A binder for this site on uL29, a protein of the large ribosomal subunit from Nitrososphaerota, faces a problem of mixed chemistry. The surface is mostly helical, with a small nonpolar patch set among acidic, basic and amide side chains. Covering the patch removes water from these polar neighbours, which then need new partners.

The target sequence is: MKIQKASELRKMSEEGLQDRIASLRSELSKLNISAGRGTLKKESGSIKVVRRNIARVLTVMNEKGQKNEEGAAE

The starting binder, a nanobody, is: QVQLVESGGGLAQAGGSLRLSCAASGRSFSLYNMAWFRQPPGKEREFVAAGLQFLGKTYYADSVKGRFTISRDNAKNTVYLQMNSLKPEDTAVYYCAASRRLRIRREENVQYWGQGTQVTVSS

Backbone model:
Amino acid sequence: MKIQKASELRKMSEEGLQDRIASLRSELSKLNISAGRGTLKKESGSIKVVRRNIARVLTVMNEKGQKNEEGAAE
Amino acid sequence: QVQLVESGGGLAQAGGSLRLSCAASGRSFSLYNMAWFRQPPGKEREFVAAGLQFLGKTYYADSVKGRFTISRDNAKNTVYLQMNSLKPEDTAVYYCAASRRLRIRREENVQYWGQGTQVTVSS
């Protein structure tokens, strides 16, 4: 999975960002299971990327949640 | 697609406590931001508390801050409102609310409402 840019994430809807987080967390869970089966070196790079993408999506969601709820900064 | 059922309302004395529960049914509950609103007698429905699912942030109306606590148990698909130091002005019908929108403090962004539970605080 490649790193997702914040600029592209900012174009997504609030529902889309939430769906993306759910998907990324599901993928991370699967990777952690594989790492526990002794494939740690191979899966550790993918785990790091997924965690970074999760953090980036959360940052963008936080930005959207902090905007004026009435959209006044137009 | 999401049904919300509130419980735990009733009569309390000033200074007392109540805990409201909101049981949610339907798939994808874990994707929803949750909130509590209330409608005092003869007044417009107003925001009380919100909990954002993924960001984990909580928000409270100034009138209840420090006295009320919203919490969530995803294993039980349930949201709670712990109401402490109750005042007569807390008397209202309390509504559970759910939305995929982050700005759930705005009533117009609510997607699903419960039927409400009456809370009455006597002096």

Numbering is sequential along each chain and follows no antibody scheme. All structures and binding effects here are model predictions, and experiments might show otherwise. Each design changes the reference, the best binder so far, which at first is the starting nanobody.

## Design 1: CDR2 and CDR3

With arginine in place of Lys57, phenylalanine in place of Leu102, asparagine in place of Arg103 and proline in place of Arg106, the binder is predicted to bind about as before. In the reference, Lys57 hydrogen-bonds to target Asn62 and Leu102 rests on target Glu14 and Met61, while the two arginines make little contact. The new binder cannot be placed reliably, so contacts do not explain the tie. The reference stands.

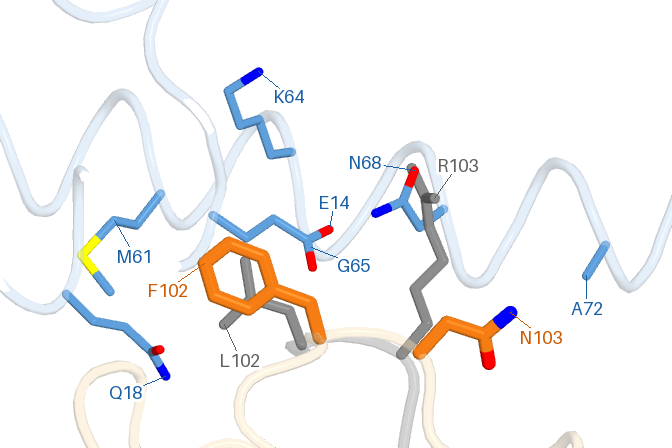
Phenylalanine in place of Leu102 and asparagine in place of Arg103 near target Glu14, Met61 and Asn68, with old side chains gray, new ones orange and target residues blue. In every panel, a dashed line is a polar contact in that particular model; a bond that most other predictions lack is treated as absent in the text.

## Design 2: position 105

Serine in place of Arg105 renders the binder neither more nor less potent in predicted binding. A salt bridge to target Glu69 gives way to hydrogen bonds with target Asn68, which binder Tyr59 now also touches. The exchange seems roughly even, and serine is not kept.

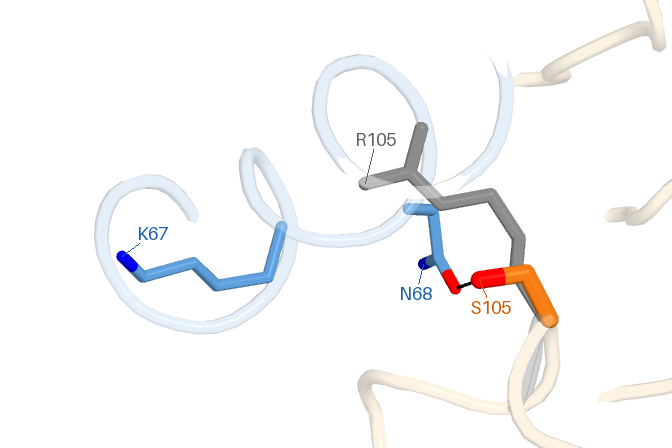
Serine in place of Arg105 beside target Lys67 and Asn68, with the old binder laid onto the new pose.

## Design 3: position 31

Arginine in place of Leu31 leaves the predicted hold on the target tighter. Leucine only grazes target Gln18, Asp19 and Ala22, whereas the long, positive arginine forms a salt bridge with Asp19, a plausible source of the gain. Binder Asn33 also acquires a hydrogen bond to target Gln18, though Phe54 leaves target Met61. This design becomes the reference.

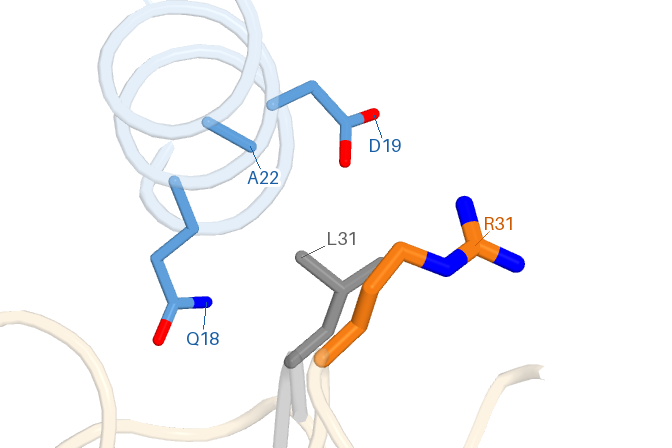
Arginine in place of Leu31, with target Gln18, Asp19 and Ala22.

## Design 4: position 53

After tryptophan is put in place of Gln53, the binder is expected to bind much more loosely. The glutamine has no lasting contact to lose, and no dependable pose emerges with tryptophan. The bulky ring may fit poorly among its present CDR2 neighbours. The change is dropped.

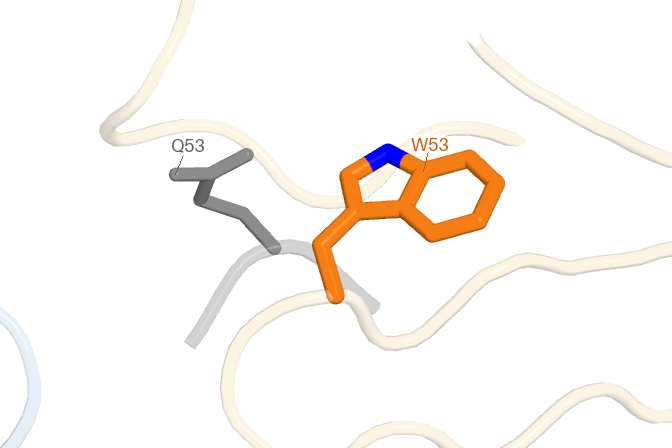
Tryptophan in place of Gln53, with no target residue near enough to be drawn.

## Design 5: all three loops

Lysine in place of Arg31, tryptophan in place of Phe54, glutamine in place of Leu55 and asparagine in place of Arg106 render the binder far less potent in predicted binding. In the reference, Phe54 covers target Ile21 and Ala22, Leu55 covers target Leu58 and Met61, and both arginines form salt bridges. Nonpolar fit and charge pairing are altered together, and without a reliable pose neither can be singled out. Nothing is kept.

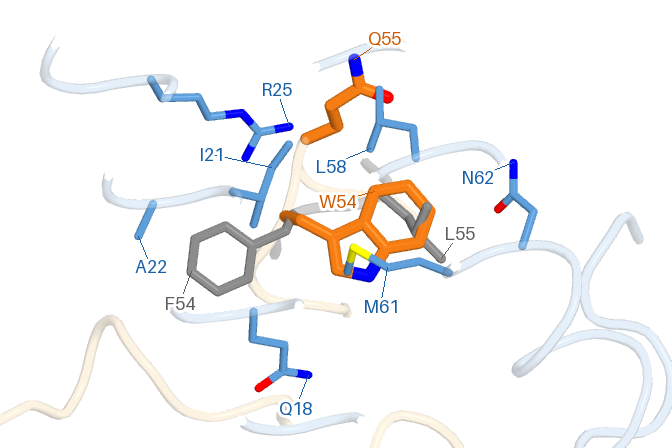
Tryptophan in place of Phe54 and glutamine in place of Leu55, with target Ile21, Ala22, Leu58 and Met61.

## Design 6: position 102

Tyrosine in place of Leu102 leaves the predicted hold much looser. Leucine lies against target Glu14, Met61 and Gly65, with its backbone hydrogen-bonded to Glu14. Tyrosine yields no trustworthy pose, perhaps because a long, rigid ring with a hydroxyl is awkward in this space between helices. Leucine stays.

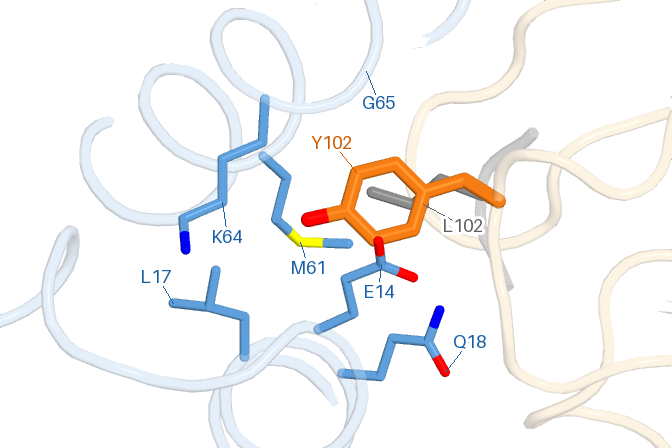
Tyrosine in place of Leu102, among target Glu14, Gln18, Met61 and Gly65.

## Design 7: position 55

With valine in place of Leu55, the binder is predicted to bind far more loosely. Leucine reaches target Leu58, Met61 and Asn62. Valine is also nonpolar, but it is shorter and branches next to the backbone, so it may miss the patch or strain the loop. Its pose is unresolved, and the reference stands.

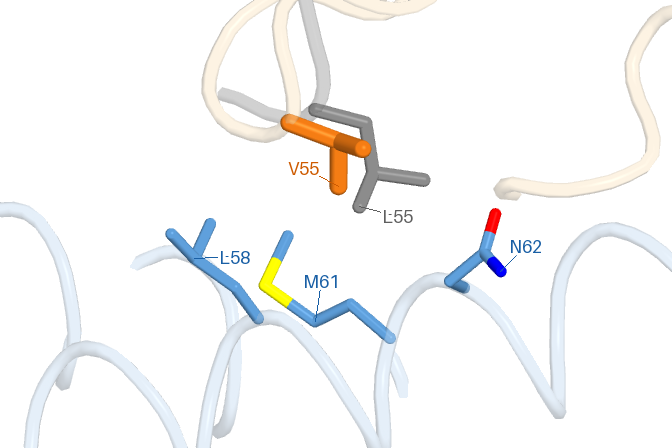
Valine in place of Leu55, with target Leu58, Met61 and Asn62.

## Design 8: four charged side chains

Arginine in place of Leu55, glutamate in place of Leu102, and lysine in place of both Arg103 and Arg106 render the binder much less potent in predicted binding. Both leucines touch target Met61 in the reference, and burying charges there is probably costly. Arg106 also pairs with target Glu69, while Arg103 makes only glancing contact. No reliable pose separates these effects, and all four changes are discarded.

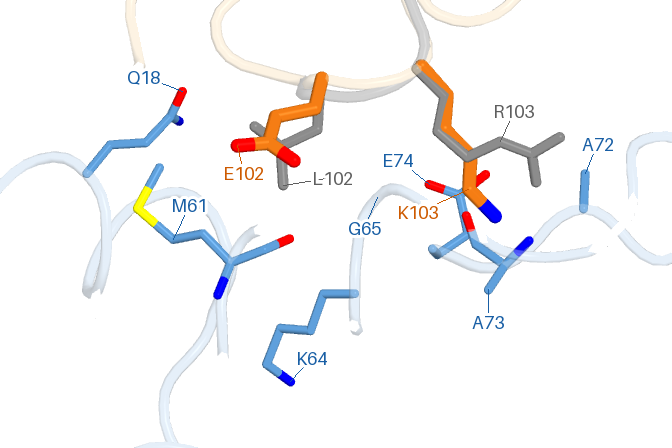
Glutamate in place of Leu102 and lysine in place of Arg103, laid onto the earlier pose near target Gln18, Met61 and Gly65.

## Design 9: positions 33, 54, 101 and 106

Threonine in place of Asn33, tyrosine in place of Phe54, proline in place of Arg101 and phenylalanine in place of Arg106 leave the predicted hold far looser. The changes remove the side chains that bond to target Gln18 and Glu69, and add a hydroxyl near target Ile21. Proline may also distort CDR3, although Arg101 itself only brushes target Glu14. The pose is uncertain and the cause unassigned, so the reference remains.

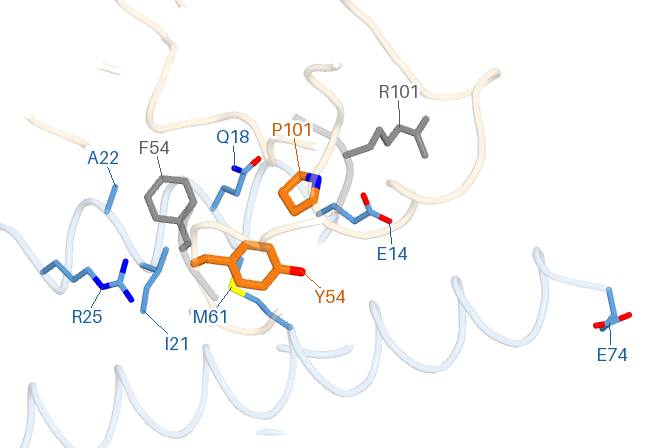
Tyrosine in place of Phe54 and proline in place of Arg101, with target Glu14, Gln18, Ile21 and Met61.

## Design 10: positions 53, 54, 57 and 106

With tryptophan in place of Gln53, tyrosine in place of Phe54, arginine in place of Lys57 and glutamate in place of Arg106, the binder is predicted to bind tighter. The pose shifts. Trp53 takes over target Gln18, Ile21 and Ala22 from residue 54 and hydrogen-bonds to Gln18, while Tyr54 moves onto target Leu58 and Met61. Arg57 preserves the bond to target Asn62. The salt bridges from binder positions 31 and 106 disappear, and Leu55 leaves Met61.

Two rings now share the nonpolar patch, which may outweigh the lost charge pairs. Since tryptophan alone is strongly unfavorable in design 4, its fit seems to depend on the accompanying changes. This design becomes the reference.

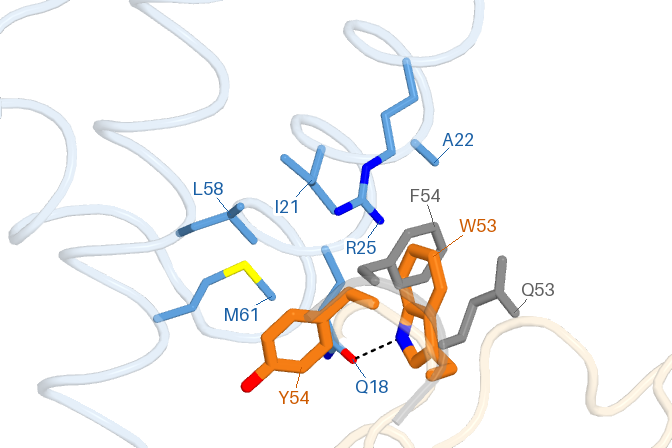
Tyrosine in place of Phe54 and tryptophan in place of Gln53, with target Gln18, Ile21, Ala22, Leu58 and Met61.

## Design 11: positions 31, 33, 59 and 102

Lysine in place of Arg31, histidine in place of Asn33, phenylalanine in place of Tyr59 and tyrosine in place of Leu102 render the binder far less potent in predicted binding. Arg31 and Asn33 are marginal in the reference, Tyr59 lies on target Asn68 and Glu69, and Leu102 nestles among target Glu14, Gln18, Met61 and Lys64. No credible pose results. Design 6 makes Tyr102 a suspect, though it is not isolated here. None is retained.

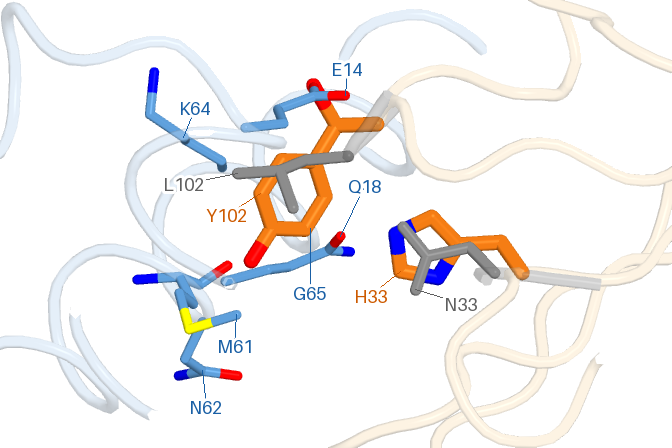
Tyrosine in place of Leu102 and histidine in place of Asn33, with target Glu14, Gln18, Met61 and Lys64.

## Design 12: position 101

Asparagine in place of Arg101 leaves the predicted hold much looser. In this reference the arginine lies along target Glu14 and forms a salt bridge with it. Short, neutral asparagine offers neither the reach nor the charge, which probably explains why the binder finds no settled pose. Arginine stays.

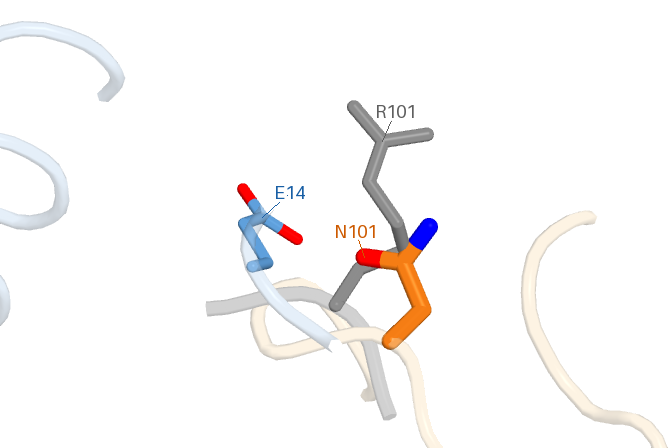
Asparagine in place of Arg101, with target Glu14.

## Design 13: positions 31, 53, 54 and 103

With threonine in place of Arg31, glutamate in place of Trp53, phenylalanine in place of Tyr54 and asparagine in place of Arg103, the binder is expected to bind much more loosely. Glutamate is a poor chemical substitute for the ring covering target Ile21 and Ala22, and asparagine may fall short of the backbone of target Lys64, to which Arg103 bonds. Lacking a reliable pose, these reasons remain conjecture. The reference stands.

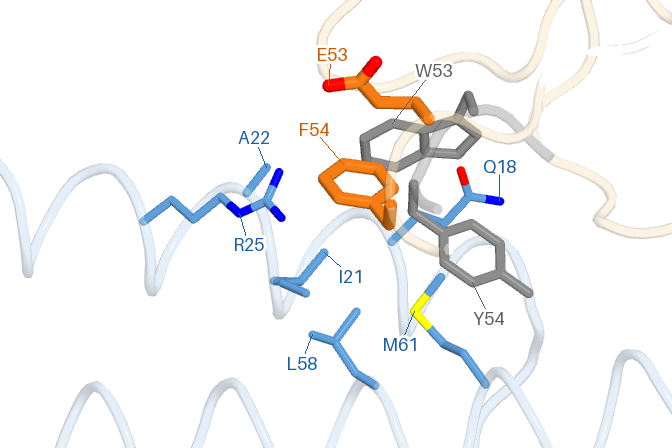
Phenylalanine in place of Tyr54 and glutamate in place of Trp53, with target Gln18, Ile21, Ala22 and Met61.

## Design 14: positions 53, 54, 103 and 106

Glutamate in place of Trp53, phenylalanine in place of Tyr54, asparagine in place of Arg103 and proline in place of Glu106 render the binder less potent in predicted binding. The pose shifts: Glu53 makes no lasting contact, Phe54 returns to target Ile21 and Ala22, and Leu55 returns to target Met61. Asn103 touches target Asn68 but lacks the bond to target Lys64. This reversion toward the earlier arrangement suggests that two rings serve the patch better than one. The design is set aside.

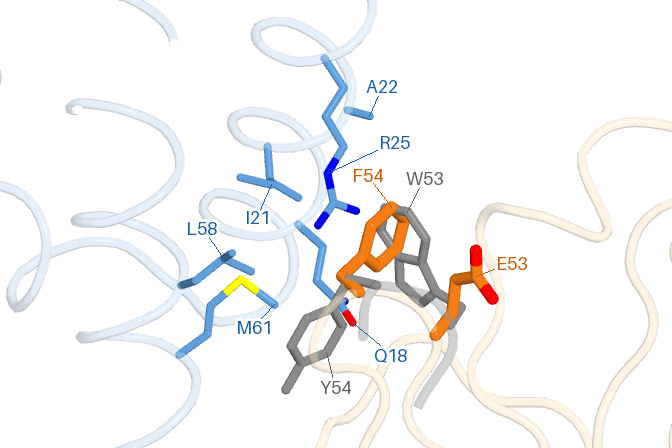
Phenylalanine in place of Tyr54 and glutamate in place of Trp53, near target Ile21, Ala22, Arg25 and Leu58.

## Design 15: position 103

Glutamine in place of Arg103 leaves the predicted hold about as it was. Glutamine keeps contact with target Lys67 but loses the bond to the backbone of target Lys64, while binder Tyr54 gains bonds to the backbone of target Met61 and Asn62. A positive charge seems dispensable at 103, but the reference is unchanged.

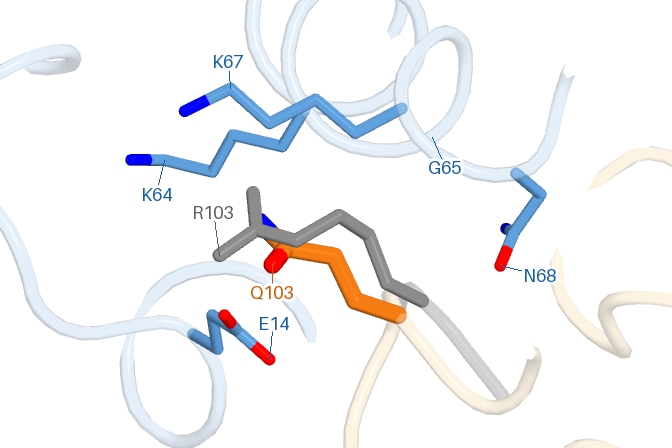
Glutamine in place of Arg103, with target Lys64, Gly65 and Lys67.

## Design 16: position 52

After phenylalanine is put in place of Leu52, the binder is predicted to bind more loosely. The ring presses on target Asn68, which leucine only skims. Binder Asn33 and Arg105 gain hydrogen bonds, while Arg103 loses contact with target Gly65. These mostly added contacts do not explain the loss, and the change is not adopted.

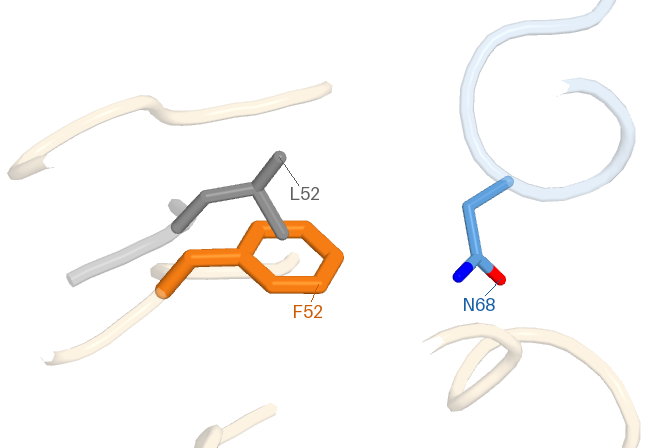
Phenylalanine in place of Leu52, beside target Asn68.

## Design 17: positions 52, 55, 103 and 104

Phenylalanine in place of Leu52, alanine in place of Leu55, glutamine in place of Arg103 and leucine in place of Ile104 render the binder more potent in predicted binding. The local contacts hardly change: Phe52 skims target Asn68, position 55 remains off the target, and 103 and 104 keep their hydrogen bonds to target Lys64 and Asn68. Elsewhere, binder Asn33 bonds to target Gln18, Tyr59 bonds to the backbone of target Gly65, and Tyr54 trades target Leu58 for Gln18.

Phe52 alone is unfavorable and Gln103 alone neutral, so the gain presumably needs Ala55, Leu104 or the combination, perhaps through loop shape. This design becomes the reference.

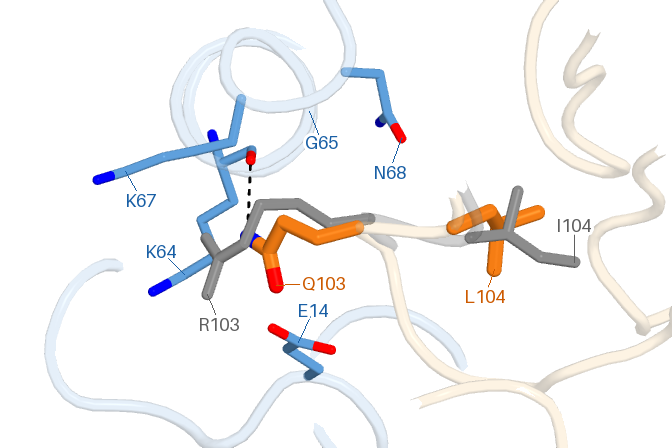
Glutamine in place of Arg103 and leucine in place of Ile104, with target Lys64, Lys67 and Asn68.

## Design 18: positions 57 and 100 to 102

Asparagine in place of Arg57, valine in place of Arg100, phenylalanine in place of Arg101 and serine in place of Leu102 leave the predicted hold far looser. The changes remove the charges paired with target Glu14, Glu15 and Asp19, shorten the partner of target Asn62 and strip nonpolar cover from target Met61. Any of these could contribute, and no dependable pose is found. The reference stands.

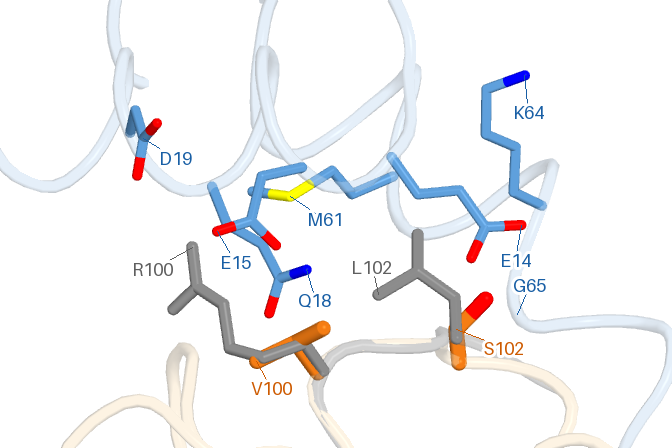
Serine in place of Leu102 and valine in place of Arg100, laid onto the earlier pose with target Glu14, Glu15, Asp19 and Met61.

## The final binder and its site

Design 17 is the best overall, combining the changes from designs 3, 10 and 17. It is predicted to bind far better than the starting nanobody, with a moderately confident interface.

Its sequence is: QVQLVESGGGLAQAGGSLRLSCAASGRSFSRYNMAWFRQPPGKEREFVAAGFWYAGRTYYADSVKGRFTISRDNAKNTVYLQMNSLKPEDTAVYYCAASRRLQLREEENVQYWGQGTQVTVSS

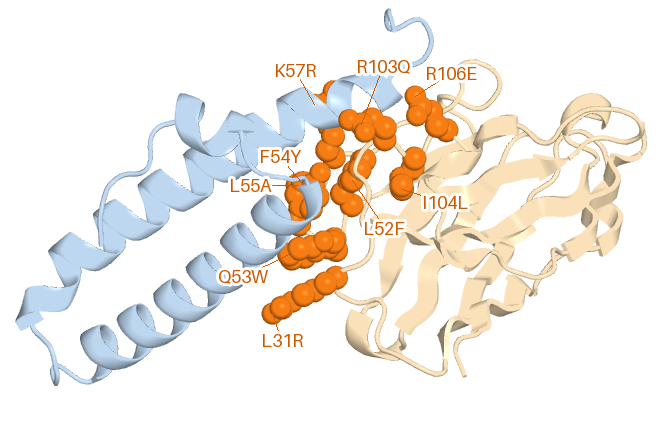
The whole final complex, with the target pale blue, the binder pale orange and side chains that differ from the start as orange spheres.

The predictions favor positive side chains facing the target's acidic helix: binder Arg100 against Glu15 and Asp19, and Arg101 against Glu14. They favor compact, nonpolar leucine at 102 against target Met61, and a pair of rings, Trp53 and Tyr54, over target Gln18, Ile21, Ala22 and Met61. Around this core, binder Asn33 and Arg57 supply hydrogen bonds to target Gln18 and Asn62, while Tyr59 and residues 102 to 105 grip the stretch from target Lys64 to Glu70, largely through backbone bonds. Charge at 103 or 105 appears optional.

The predictions disfavor tyrosine at 102, a short neutral residue at 101, and sets of changes that put charges on the nonpolar patch. Positions 52, 53 and 55 depend on context: large rings at 52 or 53 and a smaller residue at 55 lower predicted binding when introduced singly, and are favored only alongside other changes.